Our target is a CdiI C-terminal domain-containing protein from Glycomyces, possibly just one domain of it. The site we'll look at is a set of strands and their surrounding loops, mixing hydrophobic and charged side chains.

Here is the target: MLTITASTLDAAANGYFTGCLRFPDGEVEYFRSSLGHWSVERYAASWRAQFAALRRGASVAVLFTGVEDPRSANFVTGWVVYRPGDGFLYLQERLFLDSQLPVGWELRDLGRTVGERTTVTEDGHAVAEWRVRLADIDPQRTVVVTGGVI

And here is our starting minibinder, 65 residues long: SKRYFKLSESELGFNPDELLEKILKKGEIFGREFAESELEIVERFVEEEIYEKLKKKLDEYFESQ

This is the structural model for those sequences.
């Protein structure tokens, strides 16, 4: 099962939370998420909405992991999740400049903005990509918020 | 966990100096440590050569103050 977790441990002291994606094979990708604009609850709600959209047939979703005030933001970070319709989801971590996102991006379908899935860059480098089954997302269990160490 | 996705200059869609300018502008408001933390995040997403250039310029900027 795929999970995305936010740990509130030390969040008040740090002004960010530590999060992770945990893949079905046991691999873990950690990230830090600023709390200067979105609350932990806002990140978790956004993740739940994106997984729900994928389950309903969306071809792409974004699990945002670094969101700042749009008026001062330099960039946004997140995991792009592609659903090409083969029973799998393909995940790639991305950085988005504020100028690359449309106004109100958090309320928009970002499929056109994110673009088509690629596995090789223009310079010939392999794109880091994780693959999971669509069945690995469970609406009741995929998003986790904890006060503990992750 | 292997990380193969790093943007080259041709793939960024913007001038790396534009990104640095934004980081430094926020760093003037919130301090050098904040700018360094932002650049640390960028390291995960750009080619090493680009990161090293940005880091050198950031250090020169704050050390000249």
């Amino acid at each position: 099962m795929l999970t995305i977790t936010a740990s509130t441990l030390d969040a008040a002291a740090n002004g960010y939370f530590t999060g992770c994606l945990r893949f079905p094979d046991g691999e873990v990708e950690y990230f830090r998420s600023s709390l200067g604009h979105w609350s932990v609850e806002r990140y978790a709600a956004s993740w739940r909405a994106q997984f729900a959209a994928l389950r309903r047939g969306a071809s792409v979703a974004v699990l945002f992991t670094g969101v700042e005030d749009p008026r001062s933001a330099n960039f946004v970070t997140g995991w792009v999740v592609y659903r090409p319709g083969d029973g799998f989801l393909y995940l790639q971590e991305r950085l988005f400049l504020d100028s690359q996102l449309p106004v109100g991006w958090e309320l928009r379908d970002l499929g056109r903005t994110v673009g088509e899935r690629t596995t090789v860059t223009e310079d010939g480098h392999a794109v880091a990509e994780w693959r999971v089954r669509l069945a690995d997302i469970d609406p009741q269990r995929t998003v986790v918020v904890t006060g503990g160490v992750i | 966990s292997k990380r193969y996705f790093k943007l080259s200059e041709s793939e960024l869609g913007f001038n790396p100096d534009e990104l640095l300018e934004k980081i430094l502008k926020k760093g003037e408001i919130f301090g050098r440590e904040f700018a360094e933390s932002e650049l640390e995040i960028v390291e995960r997403f750009v080619e090493e050569e680009i990161y090293e250039k940005l880091k050198k310029k950031l250090d020169e900027y704050f050390e000249s103050q």

Every structure and outcome you'll hear about is computed, with nothing measured at the bench. Each round mutates the best binder so far, which I'll call the parent. Mutated residues are always the binder's, and the partners they touch are the target's.

## Round 1

We begin with L12F, K26F and V42Q. Leu12 makes a backbone hydrogen bond to target Gln100, Lys26 bonds to the backbone of Ser72, and Val42 rests on Phe75. The thing to know about this trio is that it greatly weakens the predicted interaction. No reliable pose emerges, so contacts can't tell us why.

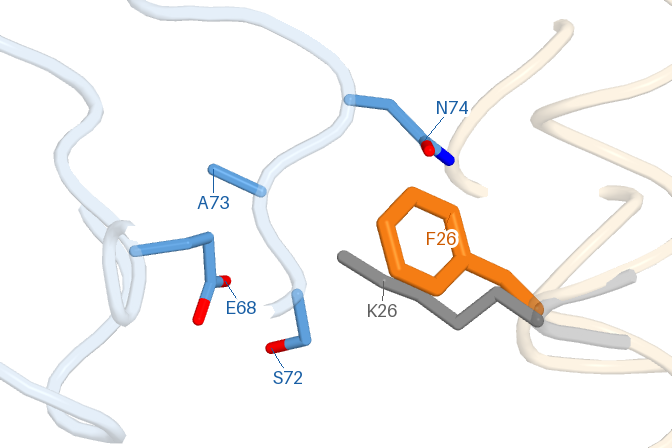
K26F, overlaid on the parent's pose near target Ser72 and Asn74, with the old side chain gray, the new one orange and target residues blue. Dashes in these pictures mark polar contacts in a single prediction; the discussion ignores those that don't recur across predictions.

## Round 2

Next come F5P and R44K. Phe5, in a loop, lies against target Arg94 and Val127, while Arg44, in helix 2, forms a salt bridge with Glu93. Per the model, the pair probably leaves recognition intact, and we keep the parent. Pro5 settles against His125, Ala126 and Val127, and Lys44 retains the bridge, so positive charge may be what counts there.

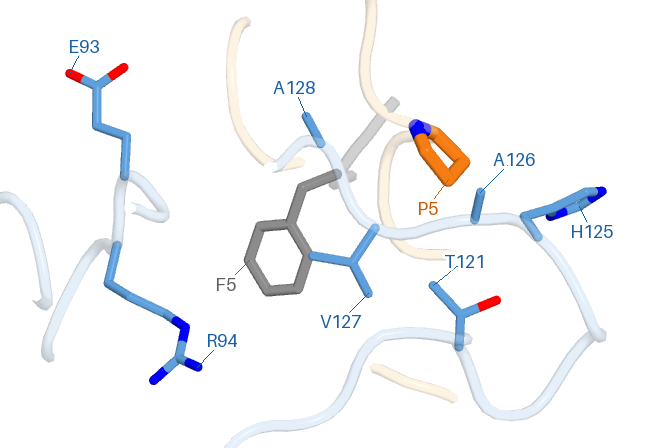
F5P beside target Arg94, His125, Ala126 and Val127.

## Round 3

Now take E40Q and F45A, both in helix 2. Glu40 only grazes target Arg32, whereas Phe45 covers Thr77, Glu93, Arg94 and Leu95. Here's my read on the prediction: probably a loss in affinity. Gln40 has no lasting partner, and Ala45 reaches only Leu95. I suspect the missing ring leaves a gap, though the mutations aren't separated.

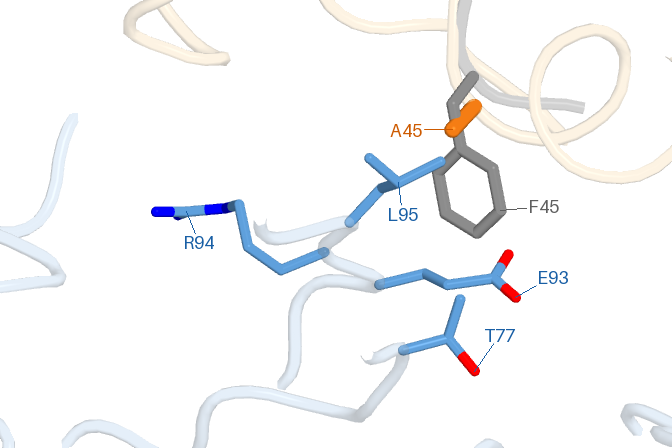
F45A with target Thr77, Glu93, Arg94 and Leu95.

## Round 4

K6R, E11Q and F14I all fall in the binder's opening loop. Lys6 has no regular partner, Glu11 touches target Thr121, and Phe14 sits on Leu97. The thing to know about these mutations is that they strengthen the predicted interaction, so all three go forward.

Arg6 is still free, Gln11 brushes Gln100, Thr121 and Val127, and Ile14 keeps a hydrophobic contact with Leu97. Binder Phe5 actually loses its packing. These contacts don't explain the gain.

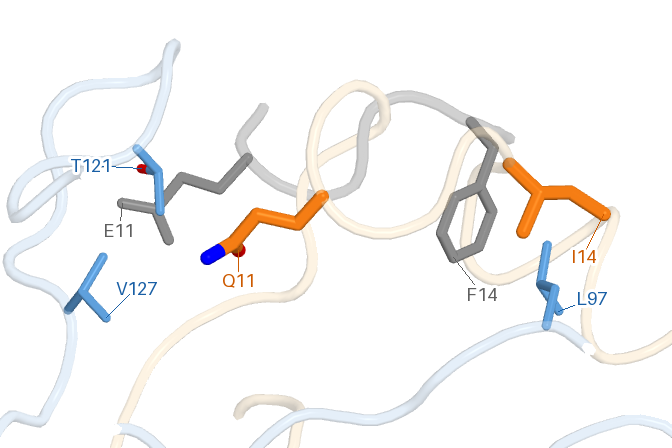
E11Q and F14I near target Leu97, Thr121 and Val127, with the old binder overlaid on the new pose.

## Round 5

Consider L12Y, L19Y and R44M. Leu12 touches target Leu95 and bonds to Gln100, and Leu19 skims Phe75 and Leu97. Arg44 holds Glu93 and the backbone of Tyr30. Per the model, this set probably impairs recognition severely. There's no trustworthy pose to inspect, although methionine cannot replace arginine's salt bridge, which may contribute.

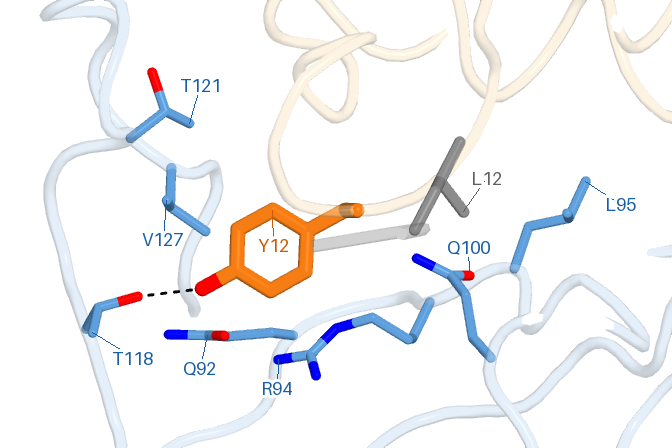
L12Y near target Arg94, Leu95 and Gln100.

## Round 6

Here we have L12K, K26Q and I41L. Leu12 contacts target Leu95 and Gln100, Lys26 bonds to the Ser72 backbone, and Ile41 leans on Phe75. My read is that predicted affinity probably falls.

The binder shifts, with Lys12 now at Glu122 and Leu41 at Thr77, while Gln26 preserves the backbone bond. Putting a charge where leucine covered Leu95 could be part of the cost.

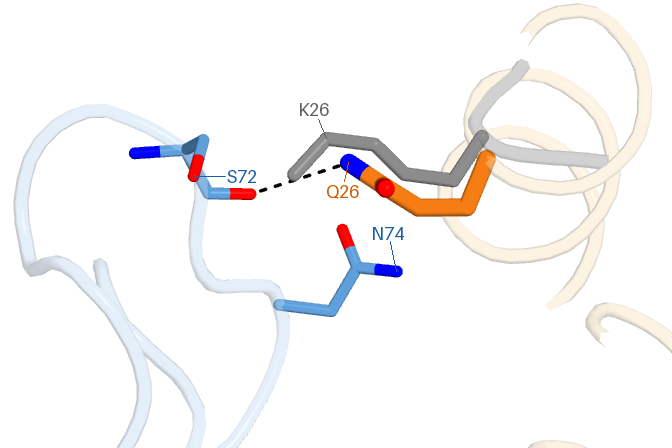
K26Q near target Ser72 and Asn74, with the old binder overlaid on the new pose.

## Round 7

We turn to I14V, F34M and E38S. Ile14 touches target Leu97, Phe34 touches Ser72, and Glu38 lies on Phe75 while hydrogen bonding to Asn74, backbone included. The thing to know here is that the modelled interaction weakens.

Val14 and Met34 keep those partners. Ser38 still reaches Asn74 and Phe75 but gives up the backbone bond, and binder Lys22 loses its own bond to Asn74. Serine may be too short to hold this loop well.

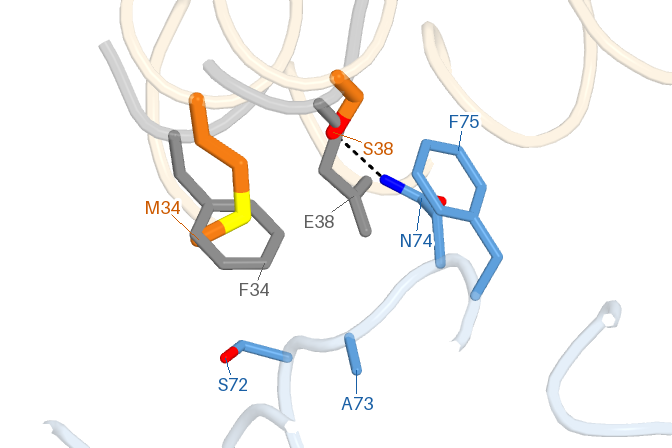
E38S and F34M beside target Ser72, Ala73, Asn74 and Phe75.

## Round 8

What about F5W, I41H and F45H? Phe5 now only skims target Glu93 and Ala126 through Ala128. Ile41 sits on Phe75, and Phe45 spans Thr77 and Glu93 through Leu95. Per the model, recognition probably suffers.

In a shifted pose, Trp5 finds Thr118, Thr121 and Val127, but His41 leaves Phe75 and His45 no longer packs against Thr77. Histidine is plausibly too polar for this face of helix 2.

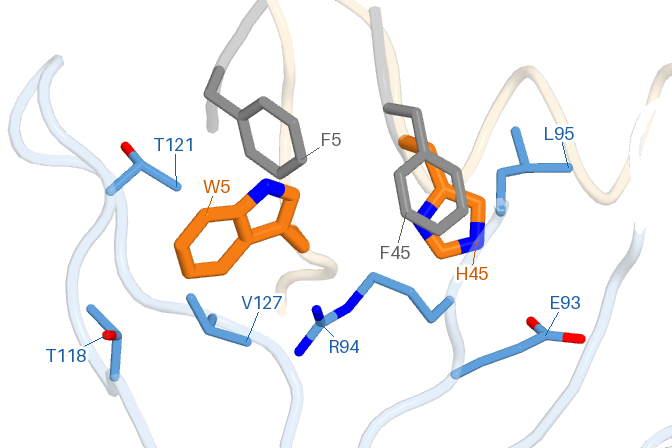
F5W and F45H near target Glu93, Leu95, Thr121 and Val127, with the old binder overlaid on the new pose.

## Round 9

Next are R6D and F34Q. Arg6 has no settled contact, and Phe34 rests on target Ser72. Here's my read on this pair: probably no real difference in predicted affinity, so the parent stays.

The pose moves, leaving Asp6 just within reach of Arg94, and Gln34 near Asn14 and Tyr16. Binder Lys22 gains a salt bridge to Asp98, perhaps offsetting contacts lost at Ser72 and Asn74.

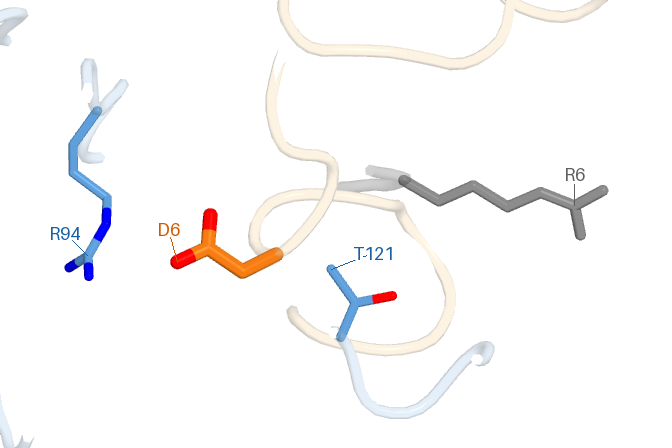
R6D near target Arg94 and Thr121, with the old binder overlaid on the new pose.

## Round 10

This round brings R6Q, S10Y and I23T. Arg6 is unengaged, Ser10 touches target Glu122, and Ile23, in helix 1, grazes Asn74 and Phe75. What you should know is that the predicted interaction becomes much weaker. The binder can't be placed with confidence, so the cause remains open.

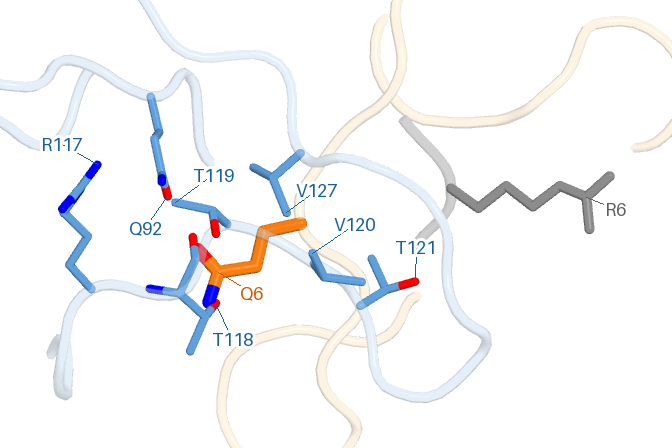
R6Q, overlaid on the parent's pose near target Thr118, Thr121 and Val127.

## Round 11

Now we try F5E, R6K and E38Q. Phe5 sits loosely by target Glu93 and Ala126 through Ala128, Arg6 is free, and Glu38 engages Asn74 and Phe75. Per the model, these mutations probably impair recognition.

Glu5 hardly reaches the target, and Lys6 finds no partner. Gln38 keeps only Phe75, and binder Leu12 loses its bond to Gln100. The lost hydrogen bonds may explain the drop, but I can't assign it to one mutation.

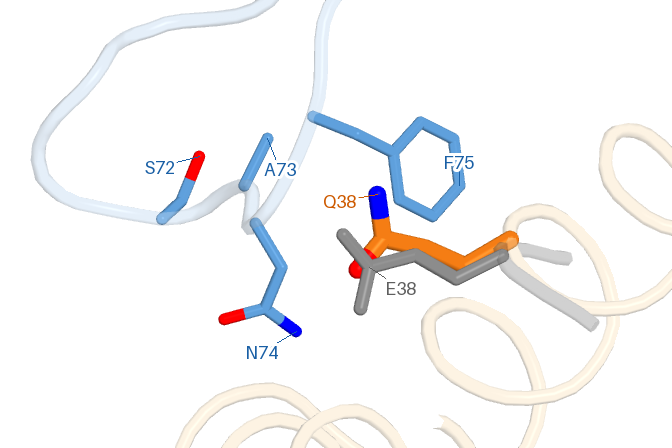
E38Q with target Ser72, Ala73, Asn74 and Phe75.

## Round 12

Take F5V and L7M, in the opening loop. Phe5 has those same glancing contacts, and Leu7 has no consistent partner. My read on the pair: probably a large gain in predicted affinity. This becomes the parent.

Val5 packs against target His125, and its backbone hydrogen bonds to the backbones of Ala126 and Ala128. Met7 lies across Arg94 and Leu95, and binder Lys22 bridges to Asp98. Beta-branched valine favors an extended chain, which may encourage strand-like pairing, while flexible methionine may reach where leucine doesn't. Either or both could be responsible.

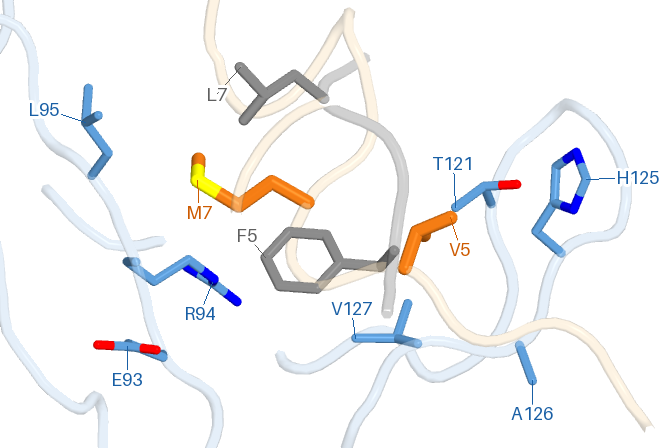
F5V and L7M with target Arg94, Leu95, His125 and Ala126.

## Round 13

We move to L12N, I14E and R44L. Leu12 contacts target Leu95 and Gln100, Ile14 covers Leu97, and Arg44 holds Tyr30 and Glu93. The thing to know about this set is that it sharply weakens the computed interaction.

Asn12 touches only Gln100, Glu14 puts a charge against Leu97, and Leu44 disengages. The likely trouble is mismatched chemistry, with polar groups offered to leucines and a hydrocarbon to glutamate.

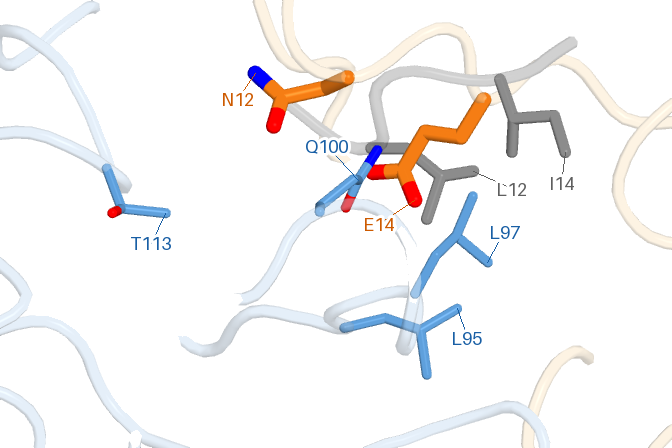
L12N and I14E near target Leu95, Leu97 and Gln100, with the old binder overlaid on the new pose.

## Round 14

Here come Q11N, K26A and F45H. Gln11 brushes target Arg94, Gln100 and Thr118. Lys26 bonds to the Arg71 backbone and touches Ser72, and Phe45 occupies its patch around Leu95. Per the model, recognition probably suffers badly.

Asn11 loses contact, Ala26 merely grazes Asn74, and His45 bonds to Glu93 but leaves Thr77. As the pose shifts, binder Val5 loses its bond to Ala128, and binder Arg6 loses the salt bridges it has by now formed with Glu29 and Glu93. Local changes seem to unsettle the wider interface.

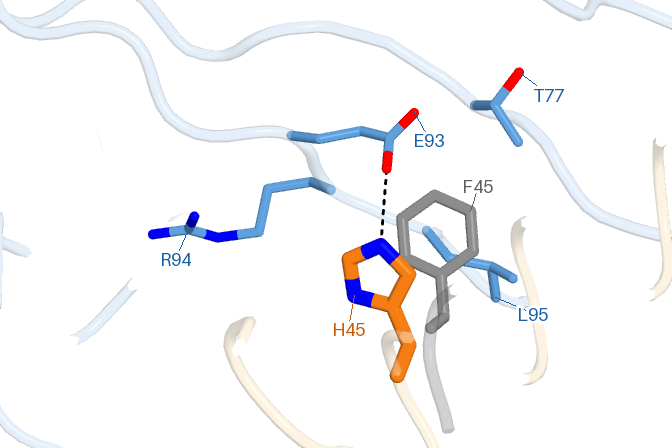
F45H against target Thr77, Glu93, Arg94 and Leu95.

## Round 15

Now consider R3K, F34V and E38Q. Arg3, originally bridged to target Glu29 and Glu93, now only skims His125 and Ala126. Phe34 touches Ser72, and Glu38 holds Asn74 and Phe75. Here's my read: probably a gain in predicted affinity, and all three are carried forward.

Lys3 and Val34 make only faint contact. Gln38 bonds to Asn74 and the Ser72 backbone while staying on Phe75, and binder Phe30 gains Arg71. Glutamine can donate hydrogen bonds that glutamate can't, which may help. But E38Q also appears in the losing set of round 11, so any benefit may depend on context.

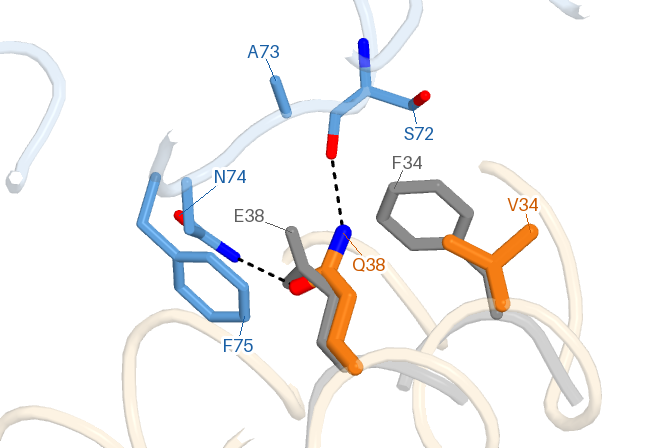
E38Q and F34V beside target Ser72, Asn74 and Phe75.

## Round 16

Next we have I14L, F30R and R44K. Ile14 rests on target Leu97, Phe30 in helix 1 covers Arg71 and Ser72, and Arg44 holds Tyr30 and Glu93. The thing to know is that the predicted interaction is about unchanged, so we keep the parent.

Leu14 and Lys44 preserve those contacts, as conservative swaps often do. Arg30 trades packing for a salt bridge with Glu68, possibly an even exchange.

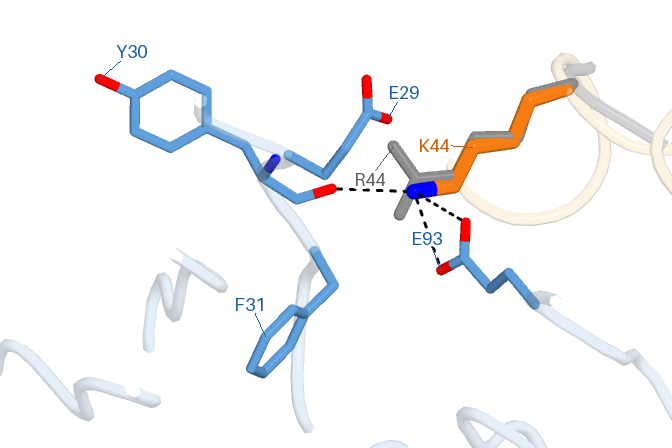
R44K with target Glu29, Tyr30, Phe31 and Glu93.

## Round 17

Take Y4P and Y61F. Tyr4 lies on target Ala126 and Ala128, while Tyr61, in helix 3, has no stable target contact. Per the model, the pair probably impairs recognition greatly.

Pro4 keeps only Ala128, the pose shifts, and binder Ser8 leaves Thr121. Proline's rigid backbone may distort the segment beside binder Val5, though I can't exclude an effect of Y61F.

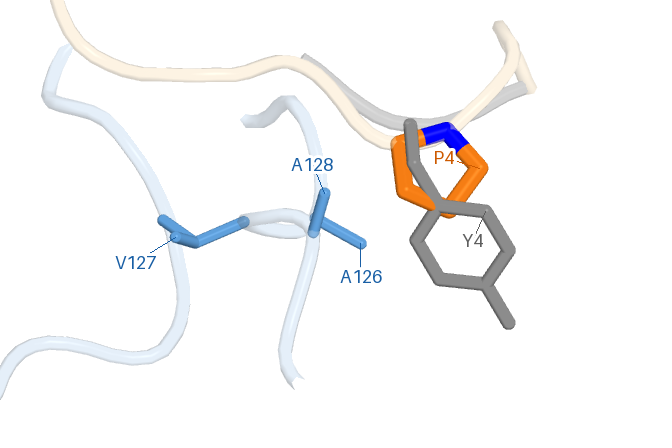
Y4P beside target Ala126, Val127 and Ala128.

## The design and its interface

The best design is the one from round 15, carrying R3K, F5V, K6R, L7M, E11Q, F14I, F34V and E38Q. It is predicted to bind far better than the start, with a confidently modelled interface.

Here is its sequence: SKKYVRMSESQLGINPDELLEKILKKGEIFGREVAESQLEIVERFVEEEIYEKLKKKLDEYFESQ

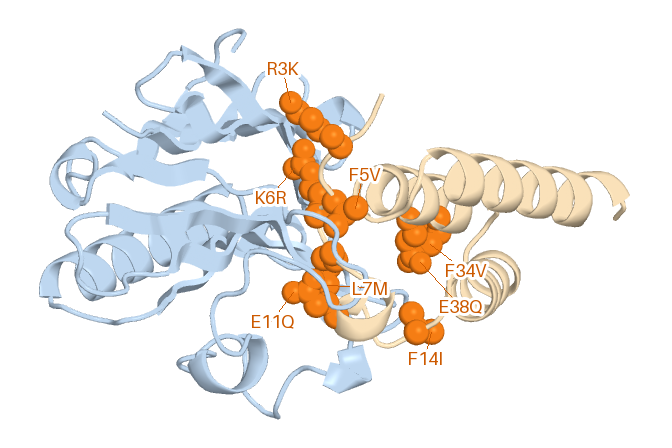
The final complex, with the target pale blue, the binder pale orange and side chains that differ from the start as orange spheres.

So what does this target want? Since mutations come in groups, my answers for single positions are inferences. In the binder's opening loop, the predictions favor Val5 pairing with the backbone of target Ala126 and Ala128, together with Met7 on Arg94 and Leu95. Binder Tyr4 packs alongside, positive Arg6 meets Glu29 and Glu93, and aliphatic side chains at 12 and 14 cover Leu95 and Leu97.

In the binder's helices, they favor long hydrogen-bond donors at 26 and 38, facing the target loop from Arg71 to Asn74. They also favor hydrophobic Ile41 and Val42 on target Phe75, arginine or lysine at 44 for Glu93, and phenylalanine at 45 across Thr77 and Leu95.

The predictions go against designs with proline at binder position 4, aromatic or polar replacements at 12, a charge at 14, no charge at 44, or alanine or histidine at 45.